Mutations in a nanobody against a Hint domain protein

The starting design was a 115-residue nanobody that sat with all three CDRs against a loop-rich surface of its target, a Hedgehog/Intein (Hint) domain-containing protein from Roseobacteraceae.

Target sequence: MYCFAAGTMIATDNGEVAVETLRTGDSVRTSDGAVTAVKWIGRQTMVPMFAGTRCQPVRIRAGALGHGLPHSDLTVTADHGMVFYPSSGETVEEATQDGLVINASALVNGGAIDWLPMAELPDRFTVYHIETAAHDVILANGAAAETFIDYAGRRQFDNYAEYIALYGDDRVVAENPLPRISAARLVPPAIRQRIEGHSGIRQAI

Starting nanobody: QLQLVESGGGLVQAGGSMRLSCAASRNVQYLEVGWHRQAPGKQRELVAKIFFSRIDYADSVKGRFTISRDNTKNTVYLQMNSLKVEDTAVYYCAATNIVPFETYWGQGTQVTVSS

This is the structural model for those sequences.
């Protein structure tokens, strides 16, 4: 599940809007400055008492990704890919100018990027998923994050019936050929150094 | 890639006002955009910057200068009020892109404040 918490600000052609206000047909801005249309917004209400730690999101504190980003605390589901680009003069062996996808759970460092404690979760909360025509990179609280791809699945969302009403059947959204890191030990040293400088804690577990 | 063109500079009397414009070749609403200035023989210094909802000013201009933008025109402004002789400098617009991570500069516009 590749979702944002309610209140996450998504870049559009006309400023940022909260993810829960996006509608099919709205325009969003990709990280490279292009504009693409929303095909569908999936939503899922989570109830921690029933879901347990499986619903536990990752909180990325403001600035924790470097370059002053995200501009506000960003809460995403654990498997949501954050996209990293090389900085000028920086070498990241696994990344190209097209980007490197790192799952939010792989970025956890016990400091500025960490699991939201179960005790801090409300009794219920809603997460939102953005589908565009392709696998795109959008800006969530200013940070680069991926959109829907086929293996994320649509059937788990509360409003899957809406998707079928719009499109008749599941669309194919192929994953772009970006490299993906899903384990913390595989995070490139340059990226780890970038996020370590903002954690306040050098040795994340 | 990203081009920035400053305008609006010139000669103004102390106590006067002036508005600088920075026209961008594309939308910059999600980039950090700022005004810097360089007086003769001095290092370039930040004057004001805007990034999403965050606005920062140098202490020397706080309360006198206002940064703003019009995203429909891809333009960032610096309104300068209560100008002082020490505000005399070349003013540069800068924008910092994330993909790729780079800072782009304009050519500058001269502001001269006469006593």
């Amino acid at each position: 599940m590749y979702c944002f918490a309610a209140g996450t600000m998504i870049a559009t052609d006309n400023g940022e809007v909260a993810v829960e206000t996006l509608r099919t047909g709205d325009s969003v801005r990709t990280s490279d400055g292009a504009v693409t249309a929303v095909k569908w917004i999936g939503r899922q209400t989570m109830v921690p008492m029933f879901a347990g730690t499986r619903c536990q999101p990752v909180r990325i504190r403001a600035g924790a990704l470097g370059h002053g980003l995200p501009h506000s605390d960003l809460t995403v589901t654990a498997d949501h890919g954050m996209v990293f680009y090389p900085s000028s003069g920086e070498t990241v062996e696994e990344a190209t100018q097209d980007g490197l996808v790192i799952n939010a759970s792989a970025l956890v460092n016990g400091g500025a990027i960490d699991w939201l404690p179960m005790a801090e979760l409300p009794d219920r909360f809603t997460v939102y998923h953005i589908e565009t025509a392709a696998h795109d990179v959008i800006l969530a609280n200013g940070a680069a994050a991926e959109t829907f791809i086929d293996y994320a699945g649509r059937r788990q969302f509360d409003n899957y019936a809406e998707y079928i009403a719009l499109y008749g059947d599941d669309r194919v959204v192929a994953e772009n050929p970006l490299p993906r890191i899903s384990a913390a030990r595989l995070v490139p040293p340059a990226i780890r150094q970038r996020i370590e400088g903002h954690s306040g804690i050098r040795q994340a577990i | 890639q990203l081009q920035l063109v400053e305008s609006g500079g010139g000669l103004v009397q102390a106590g006067g006002s002036m508005r600088l414009s920075c026209a961008a070749s594309r939308n910059v609403q999600y980039l950090e955009v700022g005004w810097h200035r360089q007086a003769p023989g001095k290092q370039r210094e930040l004057v004001a910057k805007i990034f999403f909802s965050r606005i920062d000013y140098a202490d020397s201009v706080k309360g006198r200068f206002t940064i703003s933008r019009d995203n429909t025109k891809n333009t960032v402004y610096l309104q300068m009020n209560s100008l002082k002789v020490e505000d005399t400098a070349v003013y540069y617009c800068a924008a910092t892109n994330i993909v790729p991570f780079e800072t782009y500069w304009g050519q500058g516009t001269q502001v001269t404040v006469s006593s």

All structures and outcomes here were computed, not measured, with binding judged by a predicted interface score. Numbering is sequential along each chain.

In CDR1, Tyr30 lay against target Ala11, Gly15, Arg29 and Leu139. In CDR2, Phe51 and Phe52 covered the target loop around Leu69 and His71, while CDR3 reached target His67, Tyr85 and Ser87. Each mutant was built on, and compared with, the current lead, initially this design.

The first mutation, P100L, replaced a CDR3 proline that had no lasting contact with the target. It was predicted to strengthen binding and was kept. Leu100 settled against target Asp32 and Tyr85, the pose shifted, and the nanobody's Tyr30 and Asn97 gained hydrogen bonds to the target backbone. Both the new packing and a freer loop may have helped.

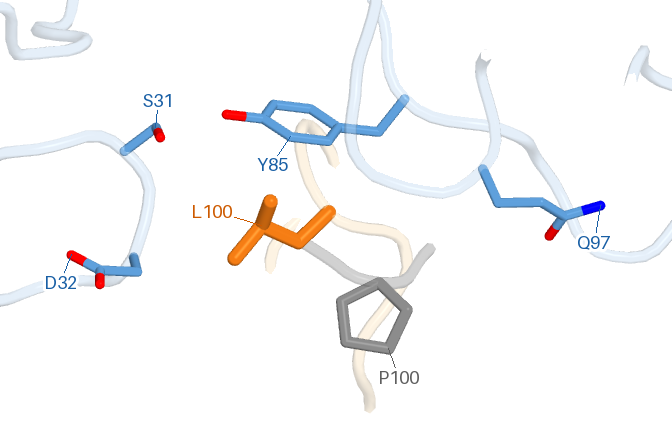
P100L near target Ser31, Asp32 and Tyr85, with the old side chain gray, the new one orange and target residues blue. Each close-up shows one of several predicted models, with close polar atoms joined by dashes; some don't hold up in repeat predictions, and the text doesn't count them.

F101N changed the neighboring phenylalanine, which touched target His67, Tyr85, Pro86, Ser87 and Arg194. Predicted binding was much weaker. Asn101 reached only Ser87, suggesting that a small amide could not cover the patch as a ring did.

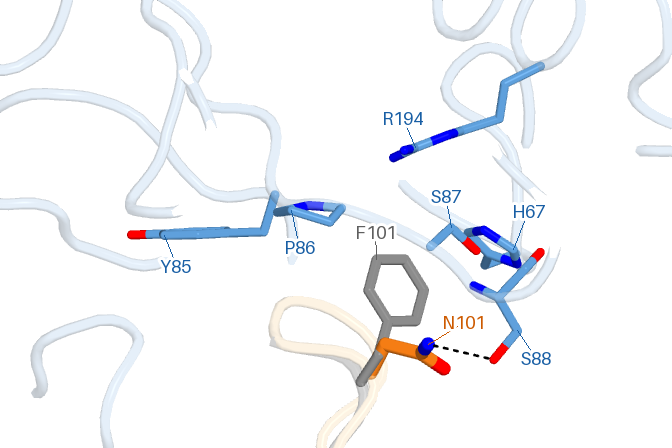
F101N beside target His67, Tyr85, Pro86, Ser87 and Arg194.

F101W put a larger ring on that same patch. It was predicted to be tolerated, but did not displace the current lead. Trp101 retained target His67 and Ser87 and hydrogen-bonded to the Tyr85 backbone, perhaps offsetting the packing it gave up.

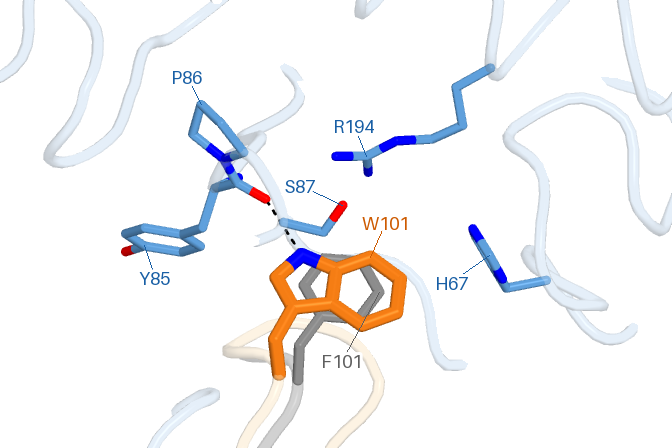
F101W among target His67, Tyr85, Ser87 and Arg194.

The next mutant combined F52N and L100V. Phe52 had rested on target Glu16 and His71, and Leu100 on Asp32 and Tyr85. The pair greatly underperformed in silico. No reliable pose emerged; shrinking two hydrophobic side chains may have cost packing, but their effects could not be separated.

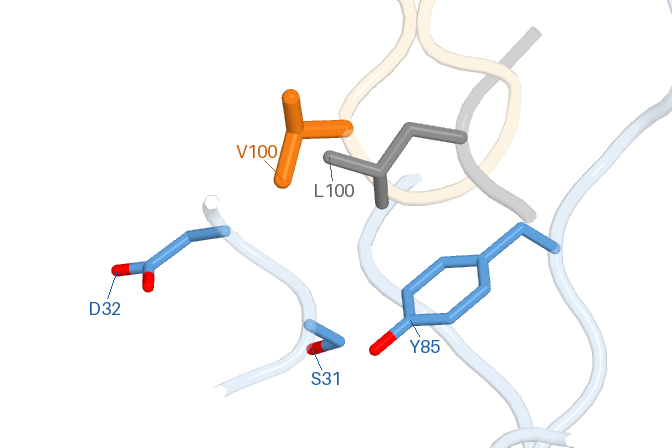
L100V with target Ser31, Asp32 and Tyr85.

N97Q and L100R came together in CDR3, where Asn97 hydrogen-bonded to the backbone of target Ser31 and Leu100 met Asp32 and Tyr85. This mutant was far inferior by the score. Its placement was uncertain, so contacts offered no explanation, nor any evidence that arginine paired with the nearby aspartate.

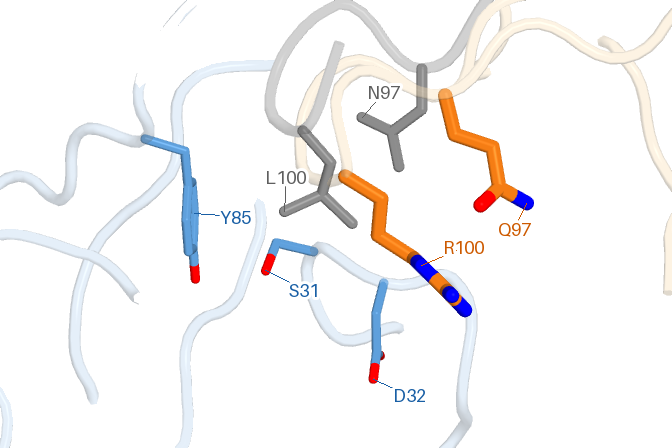
N97Q and L100R laid onto the earlier design's pose, near target Ser31, Asp32 and Tyr85.

I98V trimmed one carbon from a CDR3 side chain that leaned on target Leu69. Predicted binding was stronger, and this mutant became the current lead. Val98 still touched Leu69, and the nanobody's Phe52 regained a contact with target Gly142 that had disappeared with P100L. The smaller side chain may have let the loops seat more closely.

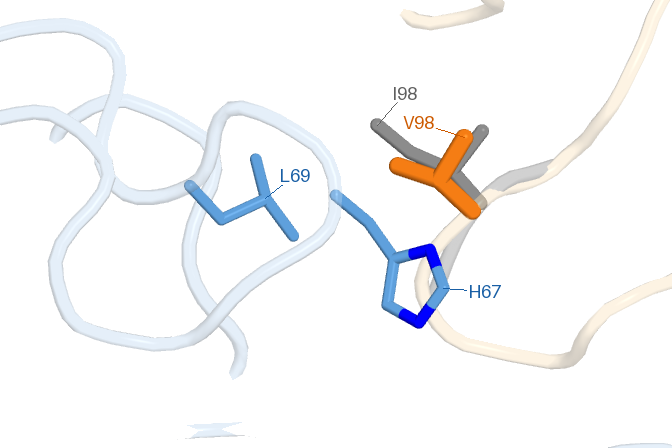
I98V next to target His67 and Leu69.

N27D altered a CDR1 residue that grazed target Asp13, while F101I removed the ring lying between target His67, Tyr85 and Arg194. Together they were predicted to weaken binding. Asp27 formed a salt bridge with target Arg29, but Ile101 kept only His67 and Ser87, and the nanobody's Tyr30 and Val99 lost some packing. Those losses plausibly outweighed the new charge pair.

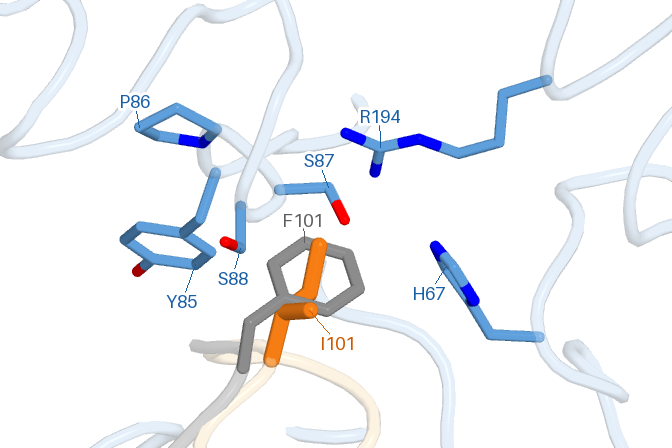
F101I against target His67, Tyr85, Pro86, Ser87 and Arg194.

F101Y added a hydroxyl to the same ring, beside target His67 and Arg194. It was predicted to be severely damaging. Yet Tyr101 kept all of phenylalanine's partners and hydrogen-bonded to both those residues, and only the contact between nanobody Val99 and target Ala144 vanished. The contacts did not explain so large a drop, though partly burying a hydroxyl may have been costly.

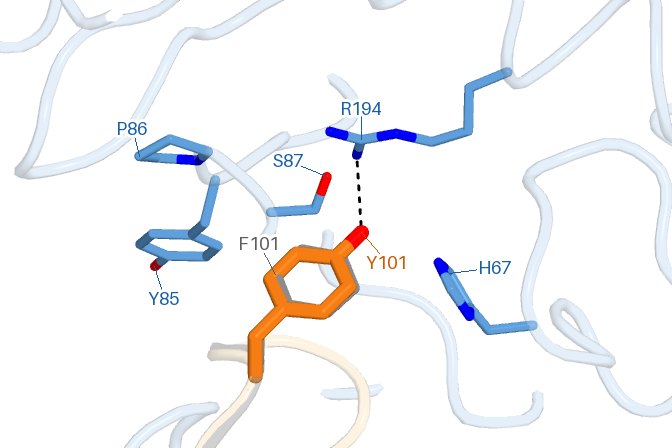
F101Y with target His67, Tyr85, Pro86, Ser87 and Arg194.

F52Y and D56E were paired in CDR2. Phe52 lay on target His71 and Gly142, whereas Asp56 had no consistent partner. The mutant outperformed the current lead in silico, and both mutations were carried forward. Tyr52 kept the same neighbors, Glu56 remained unengaged, and nanobody Val98 picked up target His67. A subtle reseating was possible, but neither mutation could be credited alone.

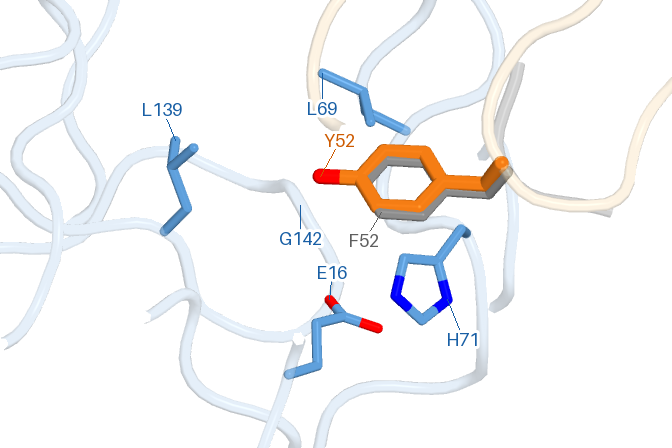
F52Y near target Glu16, His71 and Gly142.

Q29T and Y30L changed CDR1. Gln29 only brushed the target, but Tyr30 packed broadly and hydrogen-bonded to the backbone of target Thr12, Gly15 and Glu16. Predicted binding was far weaker. Thr29 made no stable contact, and Leu30 touched just Ala11 and Glu16. Losing tyrosine's hydrogen bonds probably contributed, although Q29T may have too.

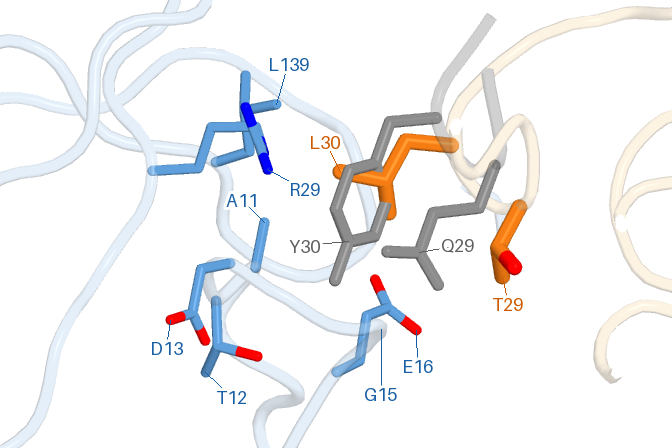
Q29T and Y30L beside target Ala11, Thr12, Asp13, Gly15 and Glu16.

Y30N alone exchanged that tyrosine, with its packing and backbone bonds, for a short amide. The mutant was inferior by the score. Asn30 touched only target Leu139 and, although polar, was apparently too short to reach the same backbone groups.

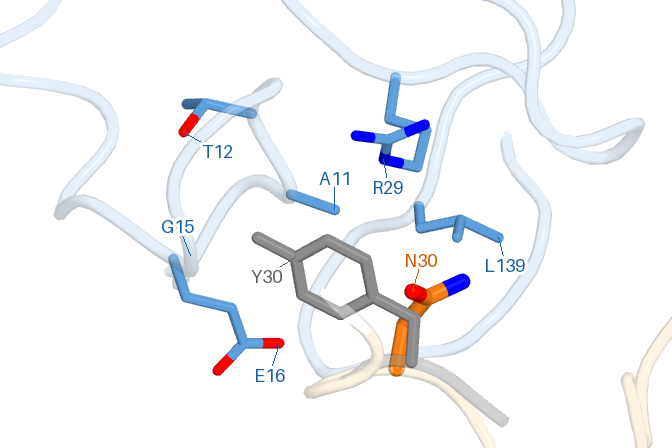
Y30N among target Thr12, Gly15, Glu16 and Leu139.

F51T replaced the CDR2 ring resting on target Leu69. It was predicted to weaken binding sharply. The nanobody could not be placed with confidence, but a small, polar threonine would presumably cover a leucine poorly.

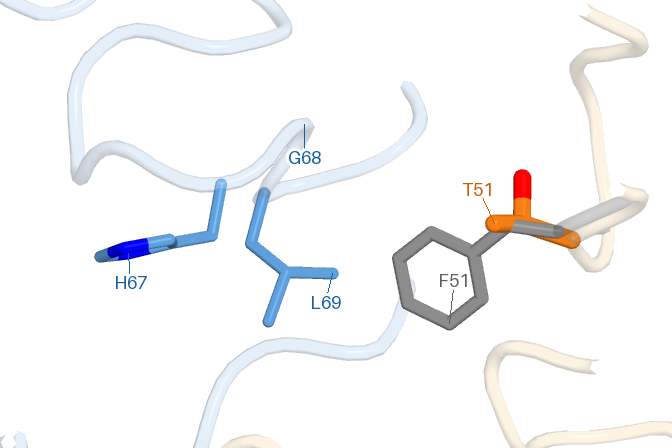
F51T laid onto the earlier design's pose, by target His67, Gly68 and Leu69.

R54K changed a CDR2 arginine that lay against target Gly68 and hydrogen-bonded to its backbone. Predicted binding was about the same, and the current lead stayed. Lys54 merely skimmed Gly68, suggesting that the hydrogen bond mattered little, at least with a long, positive side chain still present.

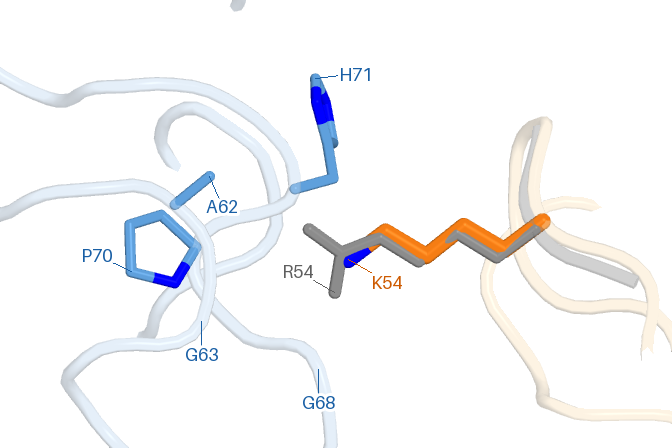
R54K near target Ala62, Gly63, Gly68 and His71.

F51W enlarged the ring that sat on target Leu69. This mutant underperformed badly in silico. Trp51 still met Leu69, but nanobody Tyr30 lost its contact with target Ala11 and its bonds to Thr12 and Gly15. The extra bulk in CDR2 may have nudged CDR1 out of position.

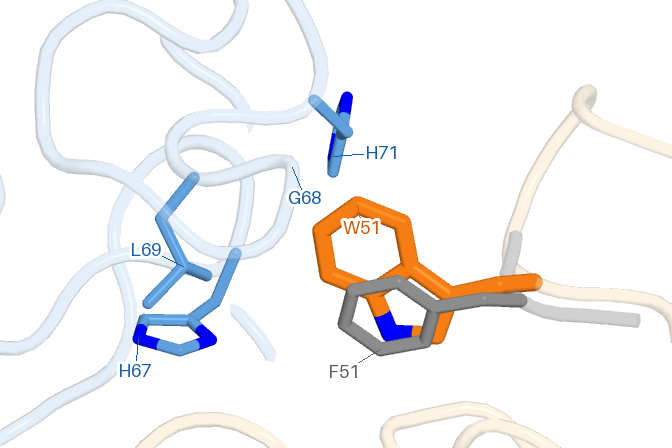
F51W beside target His67, Gly68, Leu69 and His71.

F101H put a smaller, more polar ring where phenylalanine spanned target His67, Tyr85 through Ser87, and Arg194. It was level by the score and was not adopted. His101 kept all but Arg194 and, like tryptophan, hydrogen-bonded to the Tyr85 backbone. A flat ring seemed to suit this site, provided it lacked tyrosine's hydroxyl.

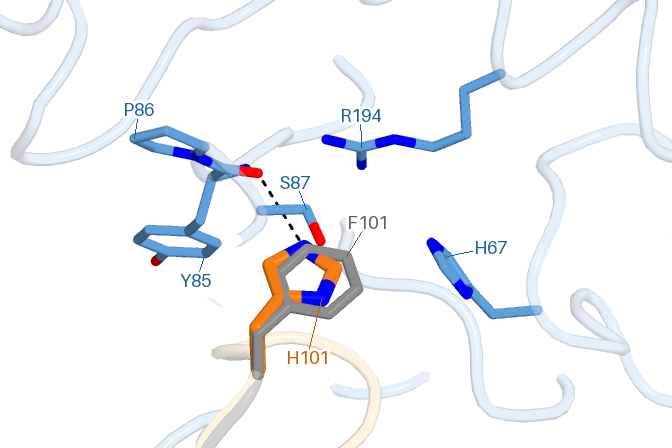
F101H among target His67, Tyr85, Pro86, Ser87 and Arg194.

Y30G removed the whole side chain that joined CDR1 to the backbone of target Thr12, Gly15 and Glu16. It was predicted to be highly damaging. Gly30 held no steady contact, and CDR3 lost some packing too. The tyrosine likely helped position the interface well beyond its own loop.

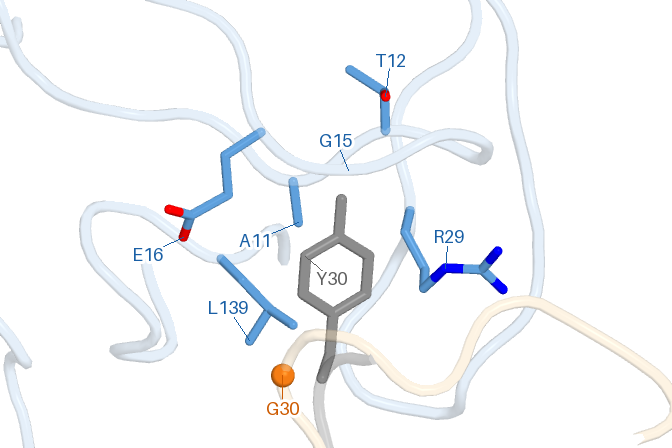
Y30G with target Ala11, Thr12, Gly15, Glu16, Arg29 and Leu139.

R54Y and N97T altered two residues that hydrogen-bonded to the target backbone, Arg54 at Gly68 and Asn97 at Ser31. Predicted binding was much weaker. Without a dependable pose, the cause stayed unresolved. Both mutants that changed Asn97 fared poorly, but each carried a second mutation.

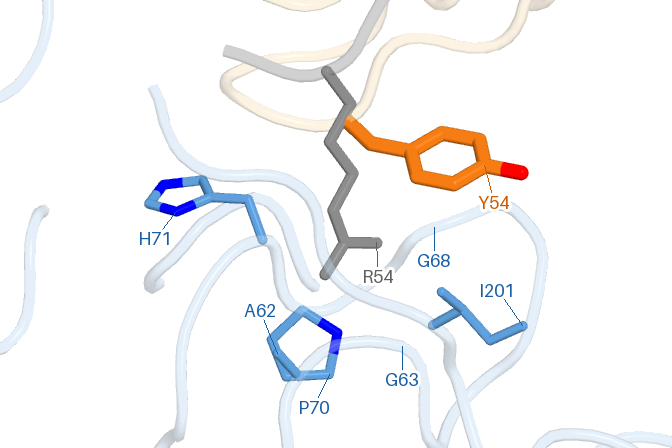
R54Y laid onto the earlier design's pose, near target Gly68, Pro70 and His71.

The best design overall carried F52Y, D56E, I98V and P100L. It was far superior to the start by the score, and its interface was predicted with confidence.

Final nanobody: QLQLVESGGGLVQAGGSMRLSCAASRNVQYLEVGWHRQAPGKQRELVAKIFYSRIEYADSVKGRFTISRDNTKNTVYLQMNSLKVEDTAVYYCAATNVVLFETYWGQGTQVTVSS

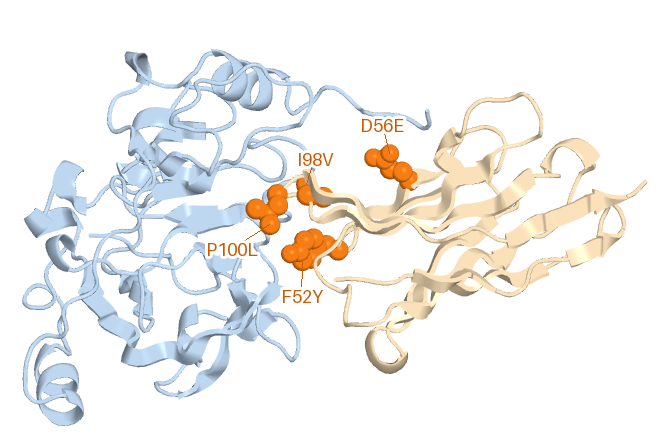
The final complex, with the target pale blue, the nanobody pale orange and the side chains changed by F52Y, D56E, I98V and P100L as orange spheres.

For this target, the predictions favored an aromatic anchor in each nanobody CDR. Position 30 did best with tyrosine, which both packed and reached the target backbone. Position 51 preferred phenylalanine over target Leu69, and position 101 accepted phenylalanine, histidine or tryptophan. Around these, the predictions favored leucine at 100 against target Tyr85, a compact valine at 98, and Tyr52 together with Glu56, while either arginine or lysine served at 54.

They argued against shrinking Tyr30, against threonine or tryptophan at 51, and against asparagine or tyrosine at 101. Replacing Asn97, or removing the ring at 52, looked risky on the evidence of double mutants only. Added hydrogen bonds and salt bridges did not guarantee stronger predicted binding; the gains came with changes that left the three anchors in place.